# Mutating a nanobody against a MIP18 family-like protein

The target was a MIP18 family-like domain-containing protein from Bacteroidota.

Target sequence: MNTIFDLAQRITKVEHPYIKNSLTNLGIVTDIDLEDDLVQLEFVWPFPNIPIREELIASIENVVNDLGFKLSFTERIMTPQEKNEFLVLEKSGWKGKPKA

Starting nanobody, numbered sequentially along the chain: EVQLQASGGGLVQAGGSLRLSCAASRSIRNILVVGWYRQAPGKQRELVASILIYRSTDYPDSVKGRFAISRDNAENTVYLQMNSLKPEDTAVYYCNTVSLRGEEFWGQGTQVTVSS

Backbone model:
């Protein structure tokens, strides 16, 4: 019963902890495909050494596992154009950290 | 507030073919998936085809091999090619999208009637 459409609905609702936007709309999660019970996708990081990398991966893995699928992923760094688009979305949706 | 318009329905004899189109009233920039659903009177909506923007398609067994979904990325239009139509394919057909933001949009339906 878990289809490509169910996967799409769940994955696109995973939001960044600090940005009011989904990981898919931010371009952090892309190239999503499903073959049998294996979800394949790509994490695309705006910077090297993302401090919350494992948290972001876990947020997607939890959704994929809840649907009964396995996760396989690759990683890369955003191109300059991808990063520029990400920064616009980050600025407009920044949730803020607690005041300094 | 994007609207989707399904078109291309009509009356066709069993064994015939139809091609449905789903066009947005405005450009949809960040669609992740497009699906086609159908609903006959007194029945629940049934997904009959879906396509992820990257490549995978999916079909239930009832239409597999007869229906083919495709997307024209340049035109933001999705097609459903329906071949070897049967009277049980008679229904209102709807297209549906989920964006990269998780927004869901539904089109107006188009009637498909398959006579024996």

All structures and binding effects here were predicted from computer models, not measured.

## 1. Leucine 32 to phenylalanine and aspartate 58 to isoleucine

Computed binding went down sharply. In the parent, the starting nanobody, Leu32 in CDR1 rested against the target's Ala8, Thr12 and Ile32, and Asp58 in CDR2 against its Ile4. The mutant had no reliable bound model, so neither mutation could be singled out.

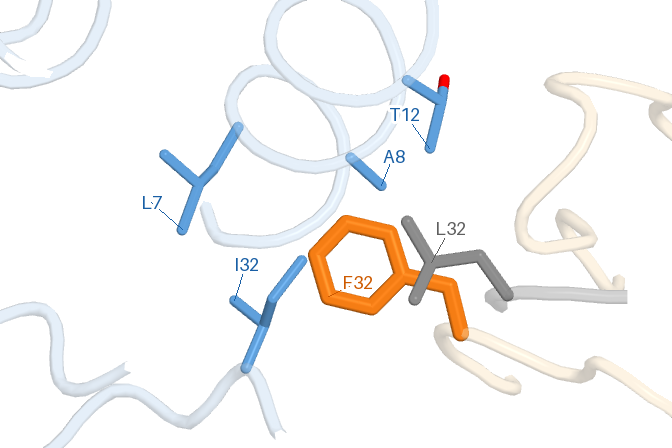
Leucine 32 to phenylalanine near target Leu7, Ala8, Thr12 and Ile32, with the old side chain gray, the new one orange and target residues blue. The close-ups each come from a single predicted structure, whose polar contacts are dashed; a bond that most other predictions lack is treated as absent in the text.

## 2. Glycine 102 to threonine

The predicted effect was strongly negative. Gly102 in CDR3 had grazed the target's Thr12 and Lys13, and the mutant could not be placed with confidence. The loop may need glycine's flexibility or lack room for a branched side chain.

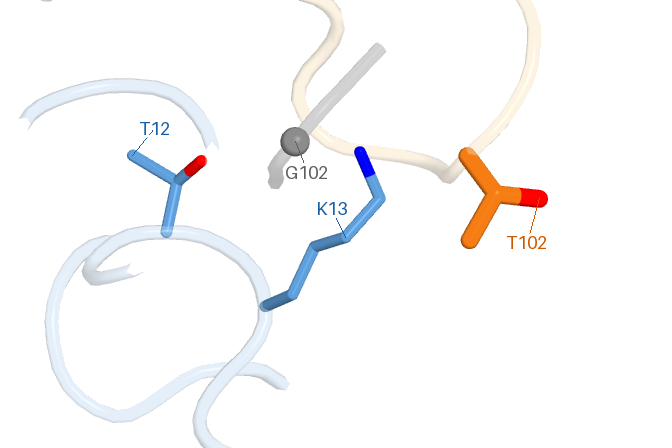
Glycine 102 to threonine, overlaid on the parent's pose, near target Thr12 and Lys13.

## 3. Valine 33 to alanine

The modelled interaction got much stronger, and this mutant became the parent. Val33 in CDR1 had touched the target's Phe5 and Ala8, whereas alanine kept only Phe5. Elsewhere, the nanobody's Leu52 gained contact with target Asp33, and its Glu104 with target Gln9. The smaller side chain probably let the surfaces settle closer together.

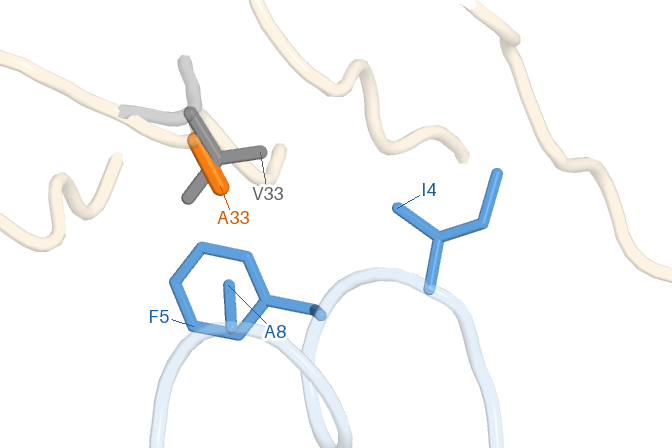
Valine 33 to alanine near target Ile4, Phe5 and Ala8.

## 4. Glycine 35 to asparagine

This mutation was predicted to weaken binding greatly. The nanobody's Gly35 lay at the edge of the target's Phe5, and asparagine left no convincing complex. A polar amide may have crowded the space beside the ring.

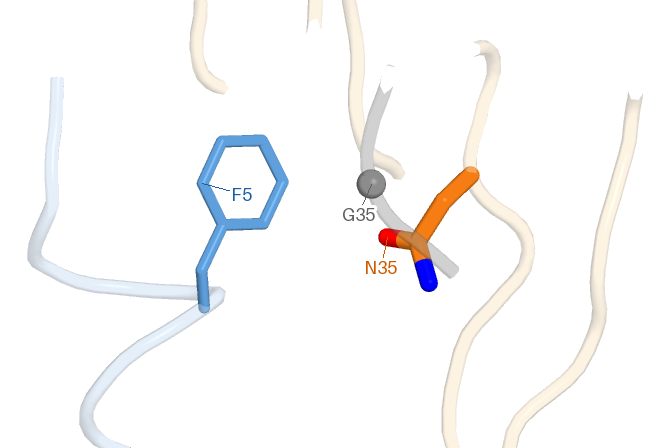
Glycine 35 to asparagine near target Phe5.

## 5. Leucine 52 to arginine

Computed binding fell steeply. Leu52 in CDR2 had nestled against the target's Ile4, Ile32 and Asp33, while the mutant found no dependable pose. Despite the nearby aspartate, a long, charged side chain probably suited this largely hydrophobic spot poorly.

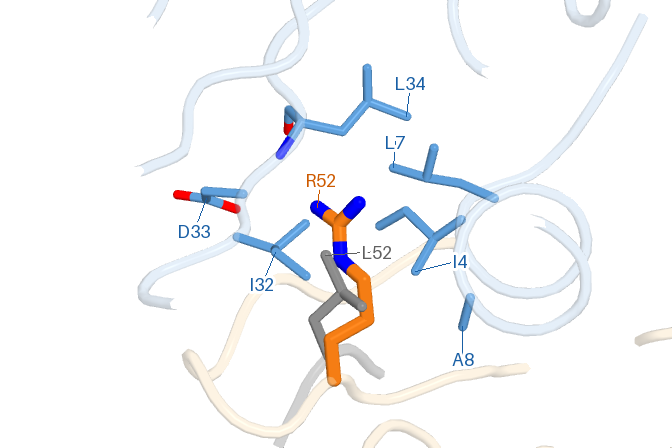
Leucine 52 to arginine, overlaid on the parent's pose, near target Ile4, Ile32 and Asp33.

## 6. Aspartate 58 to glutamate and glutamate 104 to glutamine

The modelled interaction got weaker. The nanobody's Glu58 kept the contact with target Ile4, added a hydrogen bond to its backbone and reached target Thr3. In CDR3, Gln104 still hydrogen-bonded to target Gln9 but lost the salt bridge to target Lys13. That lost charge pair was a plausible cause, though neither mutation was tested alone.

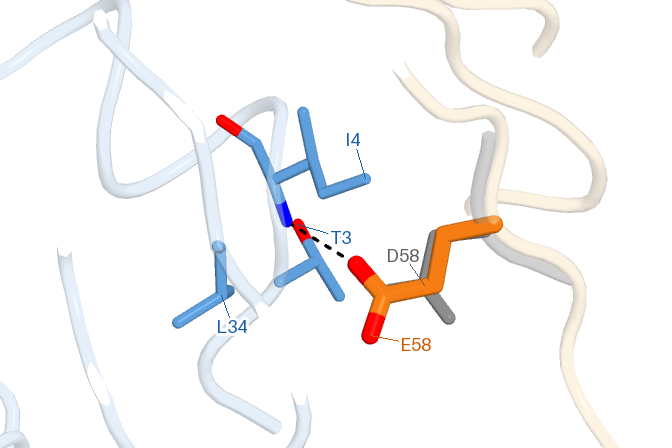
Aspartate 58 to glutamate near target Thr3, Ile4 and Leu34.

## 7. Serine 50 to threonine

The predicted effect was negative. Ser50 in CDR2 had touched the target's Phe5, and threonine reached its Ile4 as well, but the nanobody's framework residue Tyr37 lost contact with Phe5. The extra methyl group may have disturbed the fit around the ring.

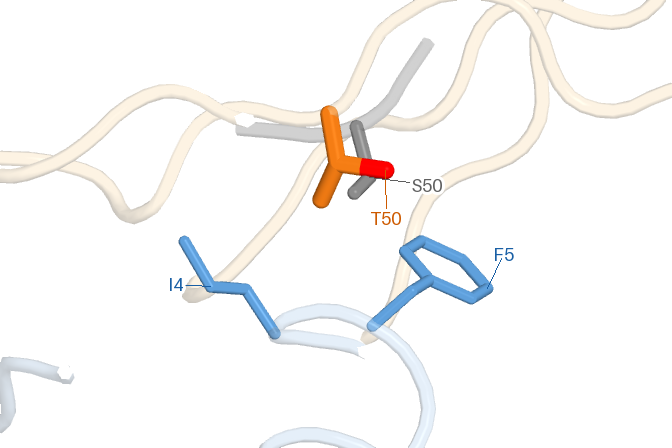
Serine 50 to threonine near target Ile4 and Phe5.

## 8. Valine 98 to serine

Binding was predicted to weaken substantially. Val98 in CDR3 had sat against Phe5, Gln9 and Thr12 on the target's helix, and serine yielded no trustworthy bound model. A small hydroxyl group probably could not replace valine's nonpolar surface.

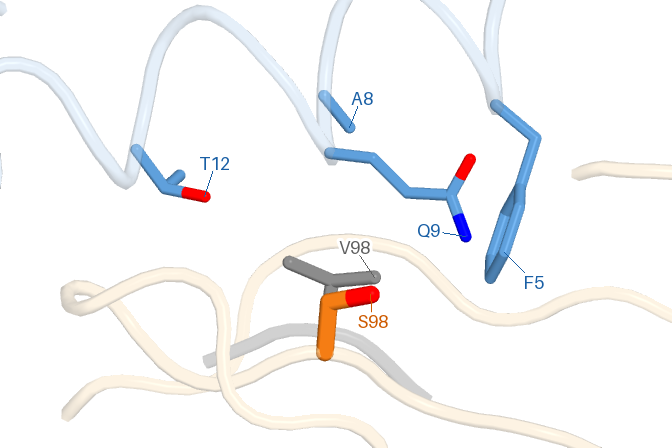
Valine 98 to serine, overlaid on the parent's pose, near target Phe5, Ala8, Gln9 and Thr12.

## 9. Threonine 57 to isoleucine

Computed binding went down. Both side chains at this CDR2 position only skimmed the target's Ile4, so the contacts did not explain the loss.

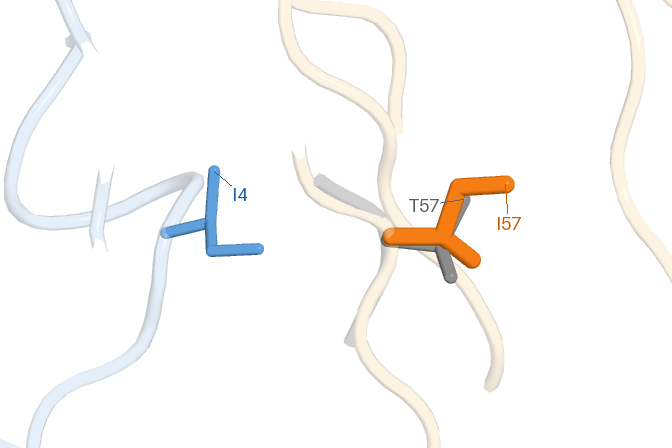
Threonine 57 to isoleucine near target Ile4.

## 10. Threonine 97 to isoleucine

The modelled interaction became far weaker. Thr97 in CDR3 had hardly reached the target's Phe5, yet the mutant had no reliable pose. With so little direct contact to lose, an effect on the nanobody's own structure seemed possible.

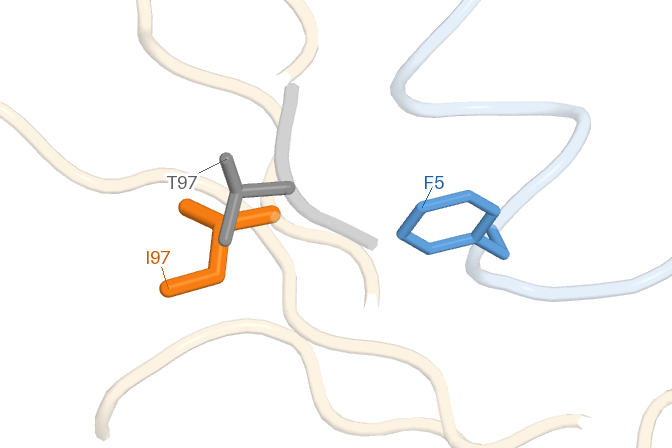
Threonine 97 to isoleucine near target Phe5.

## 11. Arginine 55 to lysine and serine 99 to aspartate

The pair was predicted to strengthen binding, and both mutations were carried forward. In CDR2, Lys55 preserved arginine's salt bridge to target Asp31 and its contact with target Asp33, while lying more snugly against Asp31. In CDR3, Asp99 only brushed target Thr12, as serine had. Lysine's fit may have helped, but the credit could not be divided.

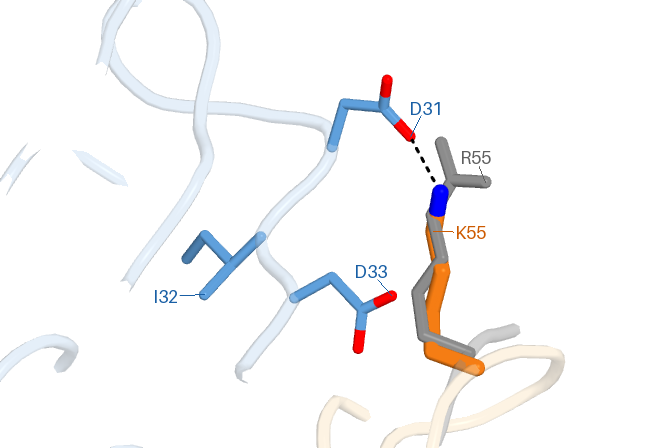
Arginine 55 to lysine near target Asp31, Ile32 and Asp33.

## 12. Leucine 32 to phenylalanine

Computed binding stayed about level, and the parent kept leucine. The nanobody's Phe32 retained the contacts with target Ala8, Thr12 and Ile32 and added Ile11, but its Val98 lost contact with target Gln9. These changes may have cancelled out. The result cast suspicion on Ile58 in the first mutant, although the parent had changed since then.

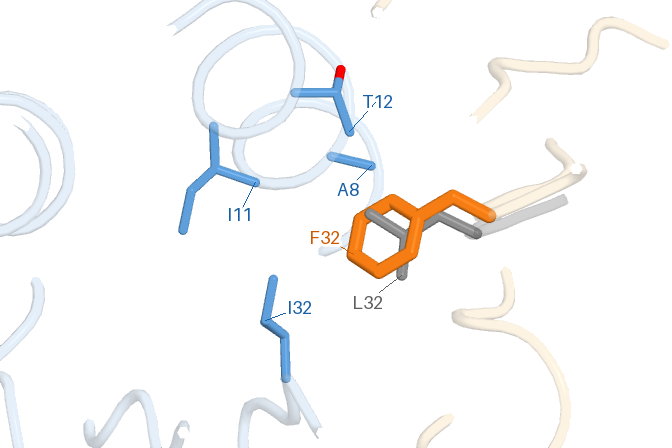
Leucine 32 to phenylalanine near target Ala8, Ile11, Thr12 and Ile32.

## 13. Asparagine 96 to alanine

The predicted effect was positive, making this the new parent. Asn96 in CDR3 had pressed against the target's Phe5. Alanine touched it only lightly, while the nanobody's Ser50 gained contact with target Ile4. Removing a polar amide from beside the ring may have eased the fit.

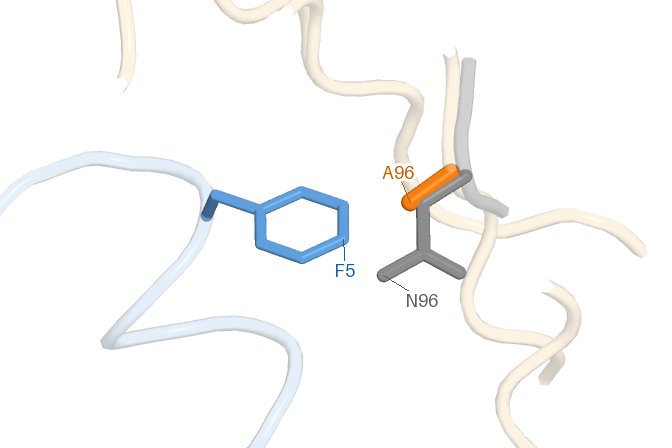
Asparagine 96 to alanine near target Phe5.

## 14. Aspartate 99 to glutamate

The modelled interaction was essentially unchanged, so aspartate stayed. Both acids at this CDR3 position made only glancing contact with target Thr12. The nanobody's Leu32 gained contact with Thr12 while its Ala33 lost target Phe5, apparently an even trade.

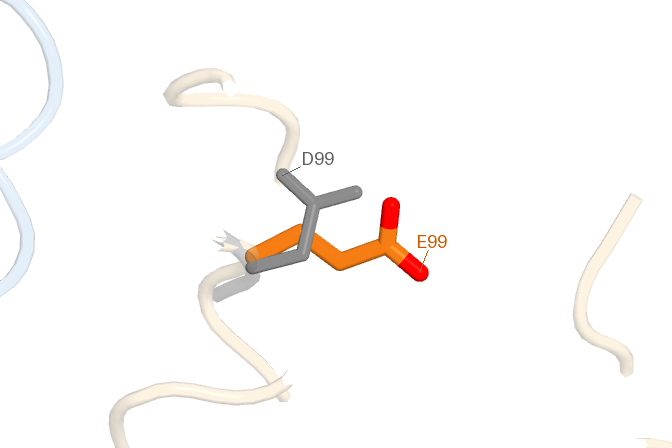
Aspartate 99 to glutamate, with no target residue close enough to draw.

## 15. Tyrosine 54 to glycine

Computed binding went up, and glycine was kept. In the starting design, Tyr54 in CDR2 had hydrogen-bonded to target Thr30 and touched target Asp31 and Ile32, but in this parent it had no persistent contact. Glycine had none either, leaving the gain unexplained, though it may have relaxed the loop.

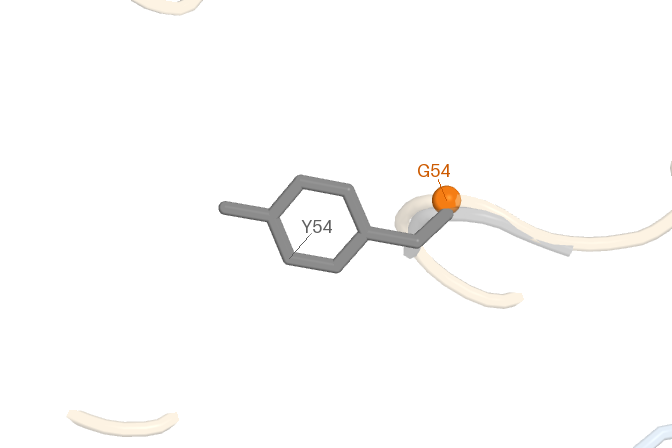
Tyrosine 54 to glycine, with no target residue close enough to draw.

## 16. Threonine 97 to asparagine

The predicted effect was roughly neutral, and threonine remained. Both residues at this CDR3 position scarcely met the target's Phe5. Since isoleucine had fared much worse in an earlier parent, the position may prefer a polar side chain.

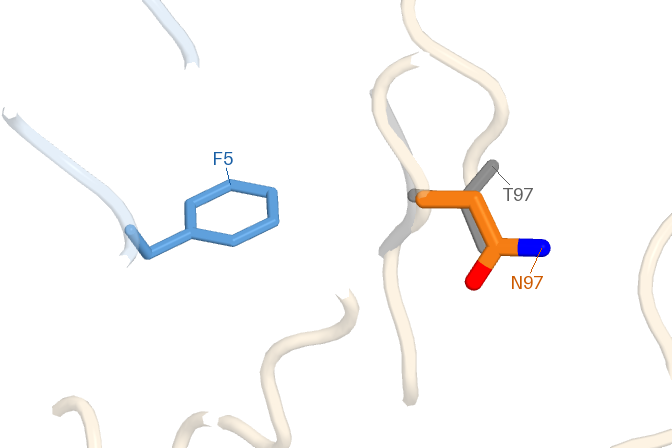
Threonine 97 to asparagine near target Phe5.

## The best design

The best design was mutant 15, which had a confidently modelled interface and much stronger predicted binding than the start. It carried valine 33 to alanine, tyrosine 54 to glycine, arginine 55 to lysine, asparagine 96 to alanine and serine 99 to aspartate.

Final sequence: EVQLQASGGGLVQAGGSLRLSCAASRSIRNILAVGWYRQAPGKQRELVASILIGKSTDYPDSVKGRFAISRDNAENTVYLQMNSLKPEDTAVYYCATVDLRGEEFWGQGTQVTVSS

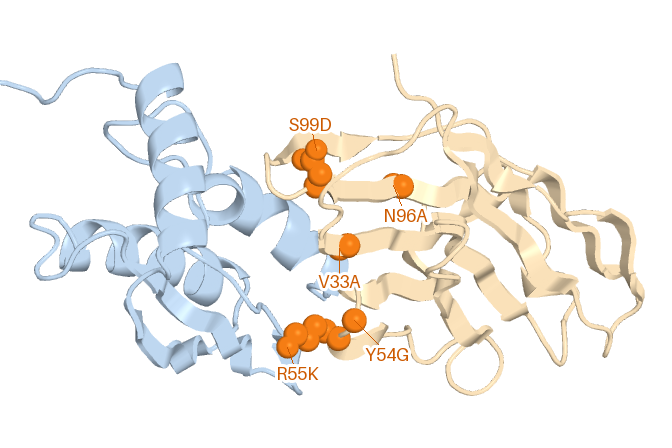
The whole final complex, with the target pale blue, the nanobody pale orange and side chains that differ from the start as orange spheres.

## What this target wants from a binder

The predictions favored leaving room around the target's Phe5 and Ile4, with small nanobody residues at Ala33, Gly35, Ser50 and Ala96. Larger hydrophobic side chains completed the patch: the nanobody's Tyr37, Leu47 and Val98 met Phe5, and Leu52 met Ile4. Its position 32 accepted leucine or phenylalanine against target Ala8 and Ile32.

Around that patch, the favored design used polar partners. The nanobody's Lys55 paired with target Asp31, and its Glu104 with target Lys13 and Gln9. Its Ser56 hydrogen-bonded to target Asp33, and Asp58 to the backbone of target Ile4. In CDR3, the backbone of Leu100 bonded to target Ser22, Thr24 and Asn25, and that of Gly102 to target Lys13.

The predictions argued against enlarging the nanobody's Gly35, Ser50 or Gly102, putting arginine at 52 or serine at 98, and placing isoleucine at 57 or 97. They also hinted that Glu104 should keep its charge. Overall, they favored trimming side chains beside the target's Phe5 while preserving the hydrophobic contacts and salt bridges around it.